Editing an antibody Fv against archaeal Rpo11

The target is the archaeal DNA-directed RNA polymerase subunit Rpo11: MKINILERSDKEIYVEMDITDMTLLHPLVEVLIRDKTVDVAEYKIGHPELDKPVLHVKTKSGKPETAIKRASKNIIETFTDLKAGFEKEF

The starting antibody Fv is: VH: EVQLVESGGGLVQPGGSLRLSCAASGFTSRPLLAHWVRQSPGKGLEWVARIIPVFDSKRYADSVKGRFTISADTSKNTAYLQMNSLRAEDTAIYYCSRKVFDDGQELQYWGQGTLVTVSS VL: DIQMTQSPILLSASVGDRVTITCRASQDIDSDLAWYQQRTNGSPRLLIYSADTLVSGVPSRFSGSRSGTDFTLTISSLQPEDIADYYCQQSEVGPTTFGAGTKVEIK

Computed backbone of the complex, before any changes:
């Protein structure tokens, strides 16, 4: 997955994401919204088949990149827990 | 071929208004970010405003905040700069510039510029 | 706002000379620095982005480097077509800002 930074500042980032699977963006934004350091988290796409999504993150404290990394780790841990649950029952 | 064409410049009195346009054509990748940058004799290049159209997200230089408004019409692939309450120090060549990414490579295009002269 | 201090203001050199232009950022901007060329009556042309990444189609005699908050544009062998004004630009912190420019001429 390729990340293209459109604009970055101390508390705000806009990132174009060159991804083939759009289903990860909604969980990422949901985790970011619940992060107490995050003021704004959203993504948008113009044309779903022609355009790449743009992620917008603004933080109250800390850098937006740090919040994105933390959210990504949280998602990884969540799926790790899901896998462990299935392995236990099956 | 990629083209950015600015228009709308001219001579105007202090306190007057002008609307600049930047029409884009020939892009194979869709532009994601539009800037207005001005260049006056003796001051070099000065950033004026930018828009990220998908979010309608706008930023302005302090020198123009409250007087200038940037906008975009994505259906026309055109960005605009509405300039109100013009002052002598706003006299400059105004360029539009657009950033796109192609295969991870950053590409930035500039128009030829349009002259704005604010004089009594 | 972040200041970009560009030097020299005027650079006179001979064809074939190695020339360098520097920009110093007033605070850390990581590698978010671009270099532009502007010929007389022309629009700015992006040469280098991310401090050291050469744009496709720009001659390989152009290169960029970073040391902390100091950034350098180098032309390894100056050519007559390189007569132009050169500007640095930062976009990392706050509103984007430009250096004051360097005029390059052949003596």
């Amino acid at each position: 997955m390729k990340i293209n930074i459109l604009e970055r500042s101390d508390k705000e980032i806009y990132v174009e994401m060159d991804i083939t699977d759009m289903t990860l963006l909604h969980p990422l934004v949901e985790v970011l919204i619940r992060d107490k350091t995050v003021d704004v988290a959203e993504y948008k796409i113009g044309h779903p088949e022609l355009d790449k999504p743009v992620l917008h993150v603004k933080t109250k404290s800390g850098k937006p990149e740090t919040a994105i990394k933390r959210a990504s780790k949280n998602i990884i841990e969540t799926f790790t827990d899901l896998k462990a649950g299935f392995e236990k029952e099956f | 071929e990629v083209q950015l064409v600015e228009s709308g410049g001219g001579l105007v009195q202090p306190g007057g208004s002008l609307r600049l346009s930047c029409a884009a054509s020939g892009f194979t990748s869709r532009p994601l970010l539009a800037h207005w940058v001005r260049q006056s004799p003796g001051k070099g290049l000065e950033w004026v405003a930018r828009i990220i159209p998908v979010f309608d997200s706008k930023r302005y230089a302090d020198s123009v905040k409250g007087r200038f408004t940037i906008s975009a019409d994505t259906s026309k692939n055109t960005a605009y700069l509405q300039m109100n309450s013009l002052r002598a120090e706003d006299t400059a060549i105004y360029y539009c510039s657009r950033k796109v990414f192609d295969d991870g490579q950053e590409l930035q295009y500039w128009g030829q510029g349009t002259l704005v002269t604010v004089s009594s | 706002d972040i200041q970009m201090t560009q030097s020299p203001i005027l650079l006179s050199a001979s064809v074939g000379d190695r020339v360098t232009i520097t920009c110093r950022a007033s605070q850390d901007i990581d590698s978010d620095l671009a270099w532009y060329q502007q010929r007389t009556n022309g629009s700015p042309r992006l040469l280098i982005y991310s401090a050291d990444t050469l744009v496709s189609g720009v001659p390989s005699r152009f290169s960029g480097s970073r040391s902390g908050t100091d950034f350098t544009l180098t032309i390894s062998s100056l050519q007559p077509e390189d007569i132009a004004d050169y500007y640095c630009q930062q976009s990392e912190v706050g509103p984007t800002t430009f250096g004051a420019g360097t005029k390059v001429e052949i003596k």

The site lies mostly on the target's β-strands, where L6, Y14 and V54 offer nonpolar surface among charged residues such as E7, R8, E12 and E16. A target loop adds D51 and K52. Numbering is sequential along each chain rather than by an antibody scheme. Every structure and outcome here is computed, and none comes from a binding measurement.

The first candidate makes heavy-chain R30→G and L33→F in CDR-H1, where R30 forms a salt bridge with target D51 and L33 grazes target L6. The result is a large predicted loss, with no reliable placement on the target. Losing the salt bridge or crowding the loop with a ring could each be responsible.

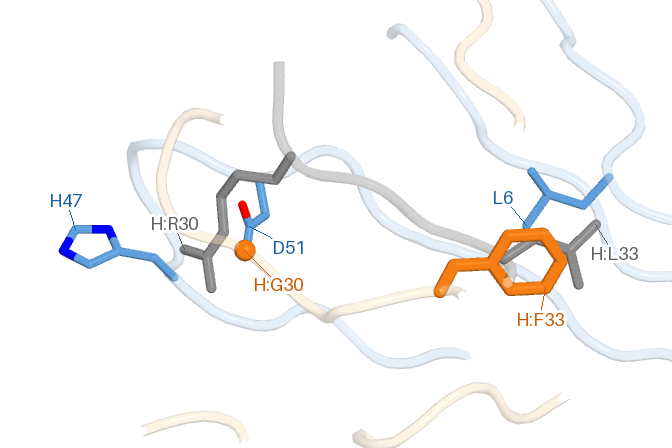
Heavy-chain R30→G and L33→F are laid onto the earlier pose, with old side chains gray, new ones orange, and target L6, H47 and D51 blue. Dashes in these pictures mark polar contacts in a single prediction; the discussion ignores those that don't recur across predictions.

Heavy-chain F55→E and F101→Y change two aromatic residues. F55 in CDR-H2 lies against target Y14, E42, Y43, K44, V54 and H56, and F101 in CDR-H3 against target N4 and L6. This candidate is predicted to bind far more weakly, and its pose is uncertain. A carboxylate is probably a poor substitute for a ring on that broad patch, especially beside target E42, though F101→Y may contribute.

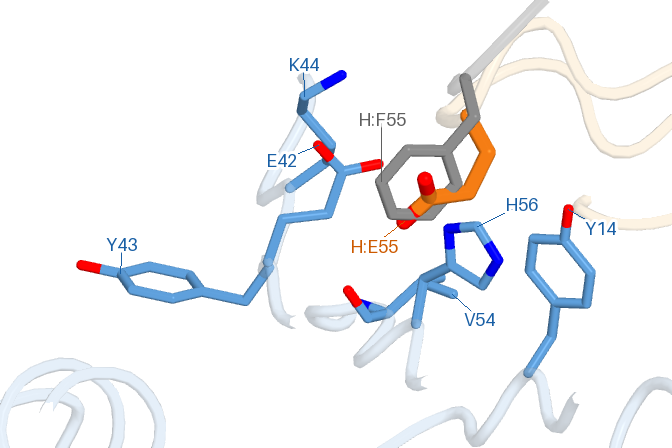
Heavy-chain F55→E is shown among target Y14, E42, Y43, K44, V54 and H56.

Next come heavy-chain S57→R and D103→E. S57 in CDR-H2 touches and hydrogen-bonds to target Y14, while D103 in CDR-H3 only brushes target K2. A predicted loss follows. R57 forms salt bridges with target E7 and E12 but lacks the hydrogen bond, and E103 holds no lasting contact. Heavy-chain R59 also loses its bridge to target E12, and heavy-chain K99 its bond to the target L6 backbone, so the new charge pairs seem not to repay what is given up.

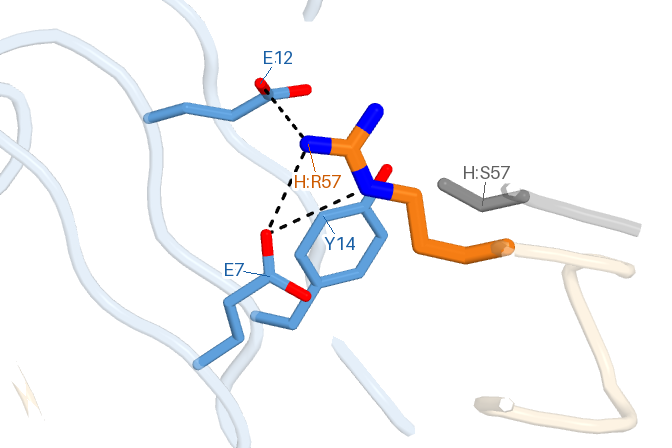
Heavy-chain S57→R is shown with target E7, E12 and Y14.

Heavy-chain R50→M and R59→Y replace the CDR-H2 arginines that pair with target E7 and E12, respectively. Predicted binding falls sharply, and no dependable pose emerges. These target glutamates probably need a positive partner, although the paired edits cannot show which arginine matters more.

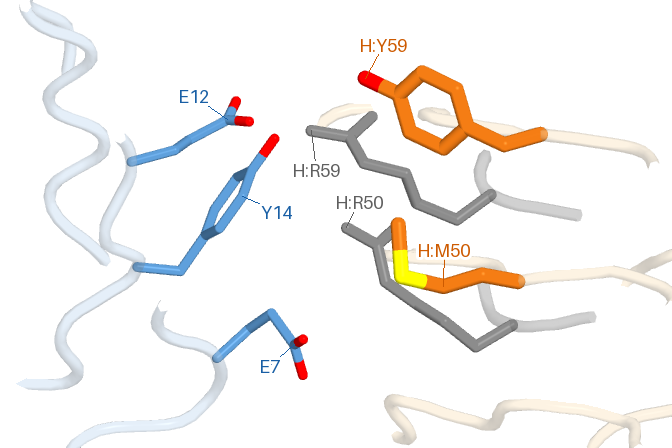
Heavy-chain R50→M and R59→Y appear beside target E7, E12 and Y14.

Another candidate combines heavy-chain L32→A in CDR-H1 with I52→W in CDR-H2. L32 rests on target L6 and E16, and I52 on target Y14. The predicted loss is large, and the complex cannot be modelled with confidence. Tryptophan may be too bulky here, and alanine may give up useful packing.

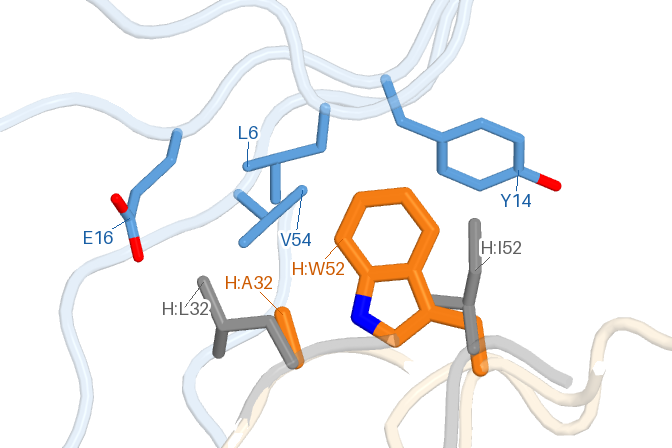
Heavy-chain L32→A and I52→W are drawn with target L6, Y14, E16 and V54.

Heavy-chain R30→I and D103→L put nonpolar side chains in place of the salt bridge to target D51 and the faint contact with target K2. The candidate is predicted to bind much more weakly. There is no trustworthy pose to inspect, but isoleucine, like glycine earlier, offers no polar side chain to target D51, which may be part of the cost.

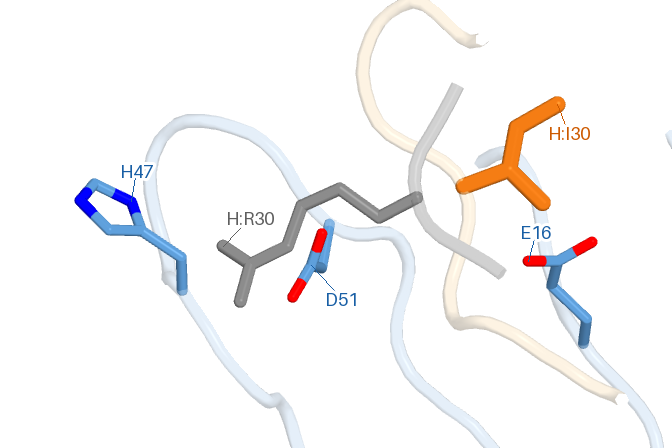
Heavy-chain R30→I is shown near target E16, H47 and D51.

Heavy-chain L32→V and F101→L shrink two hydrophobic residues, the former touching target L6 and E16, the latter target N4 and L6. Predicted binding is essentially unchanged, so the starting design remains the running best. V32 keeps its contacts and adds target V54, L101 lies on target K2 and N4, and heavy-chain K99 loses its bond to target L6. Modest nonpolar swaps appear tolerable, perhaps because the changes in contact offset each other.

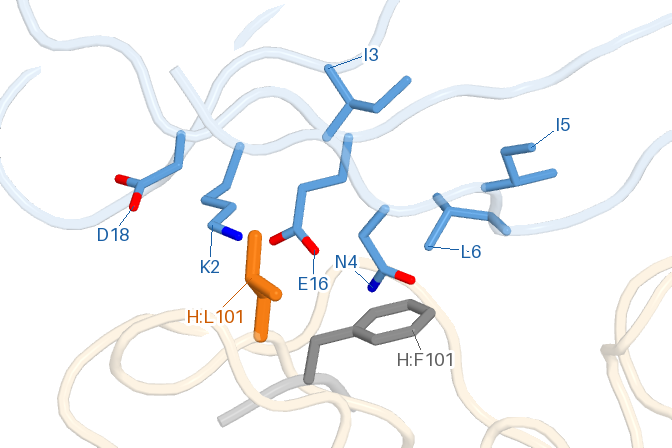
Heavy-chain F101→L is shown along target K2 to L6, with target E16 and D18.

Heavy-chain P31→E is paired with light-chain E92→Y. P31 in CDR-H1 has no stable target contact, while E92 in CDR-L3 lies against target R8 and forms a salt bridge with it. This brings a predicted gain, and both edits enter the running best. Y92 still lies against target R8, now with a backbone hydrogen bond. E31 meets target G46 and D51 despite the like charge, and heavy-chain S29 and R30 gain hydrogen bonds to D51. Heavy-chain L32 loses its packing, and R59 its bridge to target E12. A better-seated CDR-H1, a ring beside the arginine, or both may outweigh those losses.

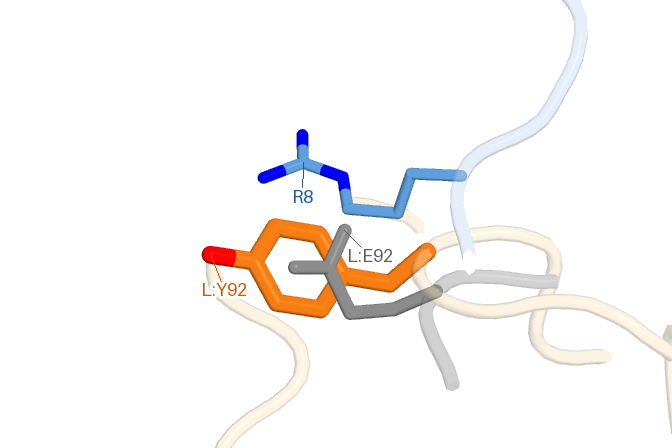
Light-chain E92→Y is shown at target R8, with the old binder laid onto the new pose.

On this new background, heavy-chain S57→K and F101→Y alter the hydrogen-bond partner of target Y14 and the ring on target N4 and L6. The pair is predicted to bind more weakly. K57 touches target Y14 without bonding to it, while Y101 lies on target K2 and N4 and makes a backbone hydrogen bond with target K52. The missing serine bond is a plausible cause, as is the lost packing on target L6.

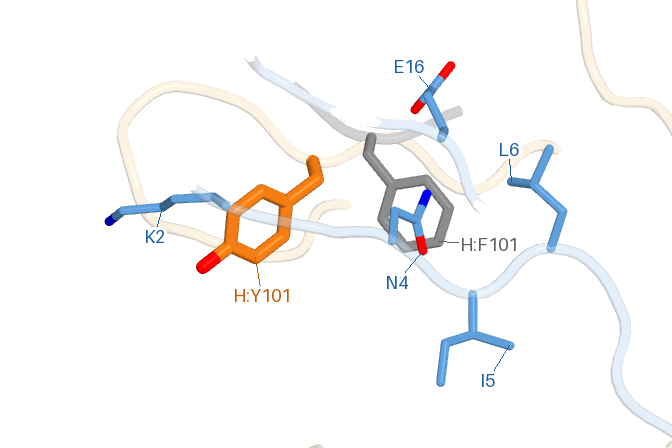
Heavy-chain F101→Y is drawn with target K2, N4, I5, L6 and E16.

Heavy-chain E31→Q and S57→E neutralize the residue on target G46 and D51 and put an acid where serine bonds to target Y14. The outcome is a predicted loss. Q31 hydrogen-bonds to target D51 but leaves target G46, and E57 keeps only the packing on target Y14. Any relief of charge repulsion apparently fails to cover these costs.

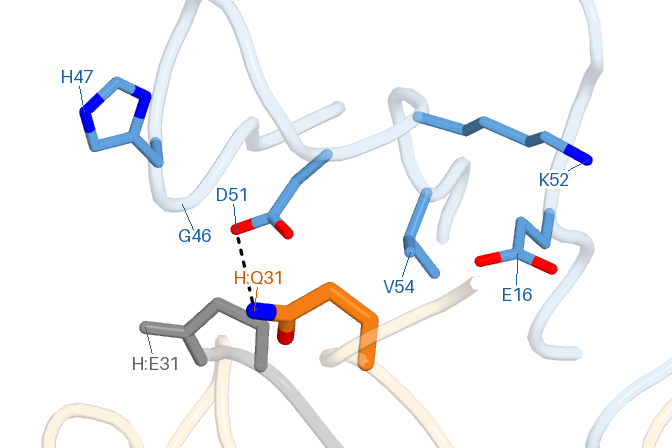
Heavy-chain E31→Q appears with target G46, H47, D51 and K52.

Heavy-chain R30→T and E31→D both face the target loop, where R30 now makes a backbone hydrogen bond with target D51 and E31 rests on target G46 and D51. Predicted binding stays level, and neither edit is kept. T30 retains the backbone bond and adds another hydrogen bond to target D51, while D31 preserves the glutamate's packing. In this background, a small polar residue seems able to stand in for the arginine.

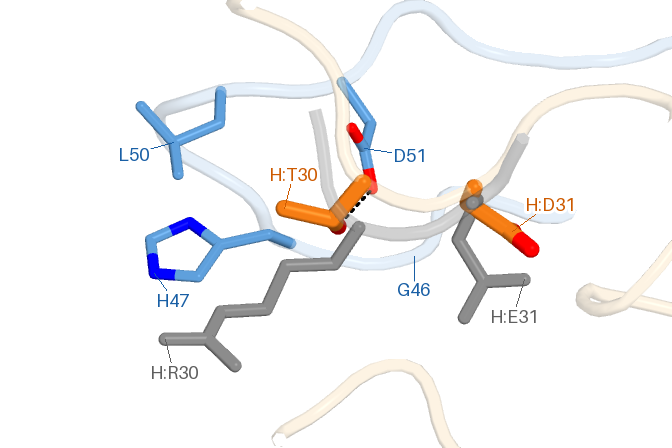
Heavy-chain R30→T and E31→D are shown with target G46, H47, L50 and D51.

Heavy-chain S29→E is then combined with R30→T. Both old residues hydrogen-bond to target D51, R30 through a backbone bond. This candidate is predicted to bind more tightly and becomes the running best. E29 forms a salt bridge with target K52, although it also sits near the like-charged target E16, and T30 bonds to target D51 as in the previous candidate. The new bridge is a likely contributor, but neither edit is tested alone.

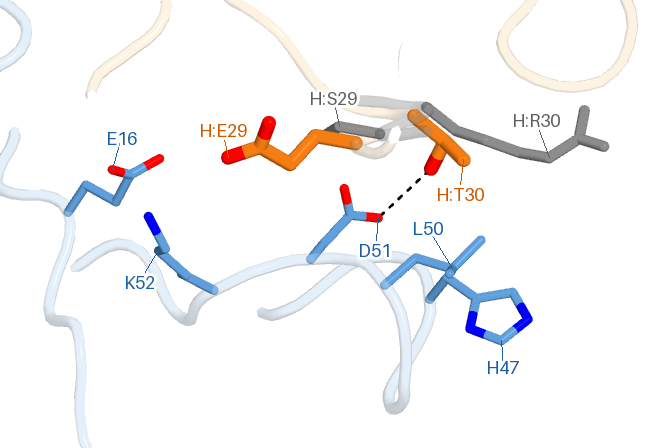
Heavy-chain S29→E and R30→T are drawn with target E16, D51 and K52.

Heavy-chain E31→S and S57→K shorten the residue lying on target G46 and D51 and lengthen the one bonded to target Y14. Predicted binding weakens. S31 keeps only a backbone bond with target D51, K57 makes no hydrogen bond to target Y14, and light-chain Y92 loses its backbone bond with target R8. Every replacement of S57 removes its hydrogen bond and comes with a predicted loss, which suggests that the bond matters, though a second edit is always present.

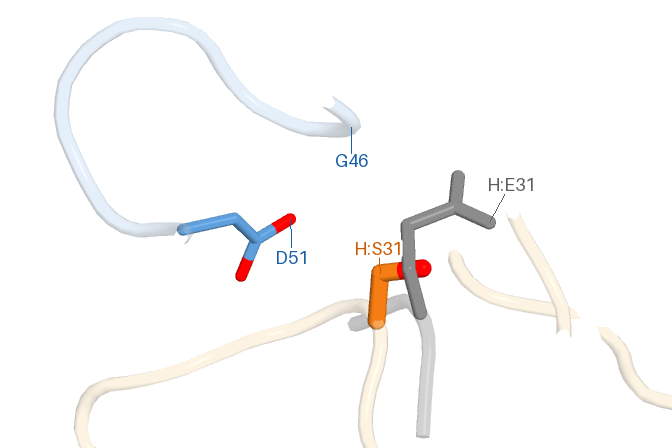
Heavy-chain E31→S is shown beside target G46 and D51.

Light-chain D30→L and V93→G edit CDR-L1 and CDR-L3. D30 has no persistent target contact, and V93 just skims target R8 and S9. The pair gives a predicted gain and is carried into the running best. L30 only grazes target R8, while G93 makes a backbone-to-backbone hydrogen bond with it, replacing one from light-chain G94. Light-chain D32 regains a salt bridge with target R8, and light-chain Y92 trades its backbone bond there for contact with target S9 and a hydrogen bond to target D10. Glycine's flexibility may let the loop settle differently, though L30 could share the credit.

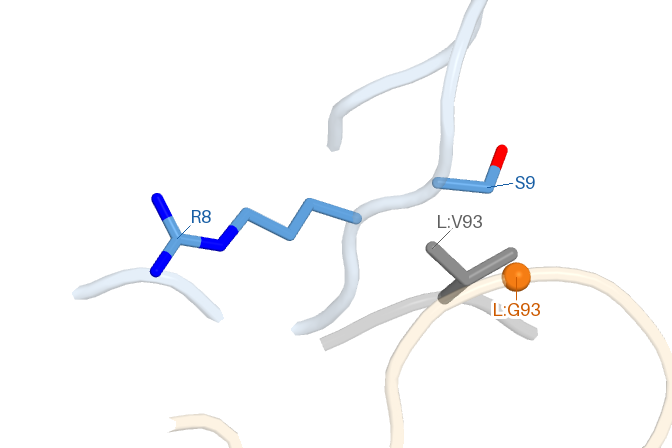
Light-chain V93→G is shown at target R8 and S9, with the old binder laid onto the new pose.

Heavy-chain K99→Q and D102→G both lie in CDR-H3, where K99 hydrogen-bonds to the backbone of target L6 and D102 makes no consistent contact. A large predicted loss results. Q99 lacks the bond and merely brushes target I5 and L6, G102 skims target K2 and N4, and heavy-chain F101 loses a backbone bond with target K52. The lysine's bond also vanishes in an earlier candidate with no net predicted cost, so its charge or a loosening of the loop by glycine may matter too.

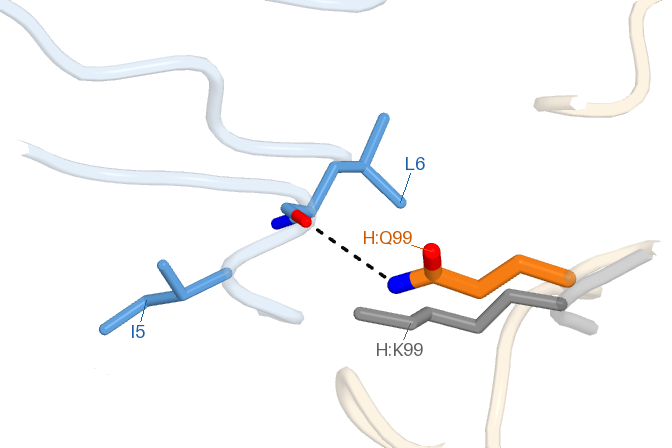
Heavy-chain K99→Q is drawn with target I5 and L6.

The best design overall carries heavy-chain S29→E, R30→T and P31→E with light-chain D30→L, E92→Y and V93→G. It is predicted to bind far more tightly than the start, and its interface is modelled with confidence.

Its sequence is: VH: EVQLVESGGGLVQPGGSLRLSCAASGFTETELLAHWVRQSPGKGLEWVARIIPVFDSKRYADSVKGRFTISADTSKNTAYLQMNSLRAEDTAIYYCSRKVFDDGQELQYWGQGTLVTVSS VL: DIQMTQSPILLSASVGDRVTITCRASQDILSDLAWYQQRTNGSPRLLIYSADTLVSGVPSRFSGSRSGTDFTLTISSLQPEDIADYYCQQSYGGPTTFGAGTKVEIK

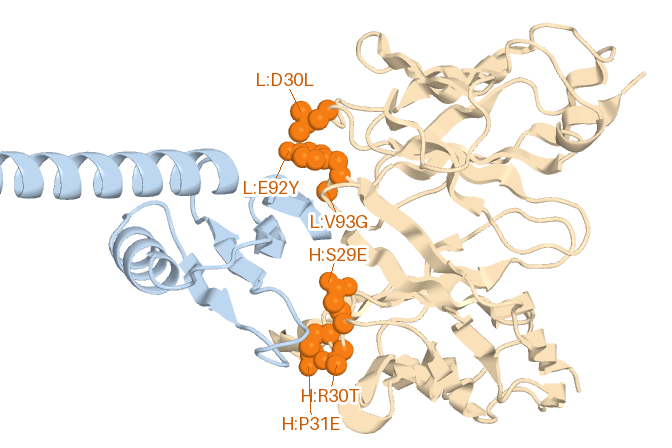
The whole final complex shows the target in pale blue and the binder in pale orange, with side chains that differ from the start as orange spheres.

Against this target, the predictions favor a nonpolar center with polar anchors around it. In the heavy chain, that means aromatic F55 and aliphatic I52 on the patch around target Y14, with small S57 hydrogen-bonding to that tyrosine. Positive R50 and R59 answer target E7 and E12, while K99 and a hydrophobic residue at 101 follow the target strand around N4 and L6. At the target's D51 loop, the favored heavy-chain residues are an acid at 29 for target K52, threonine at 30, and an acid at 31 that reaches target G46. In the light chain, acidic D32, aromatic Y92 and flexible G93 engage target R8 to D10.

The predictions disfavor candidates that put charge at heavy-chain 55, bulk at 52, a long charged residue at 57, or glycine or isoleucine at 30, and those that remove the CDR-H2 arginines or K99. Because all edits come in pairs, these preferences for single positions remain inferences.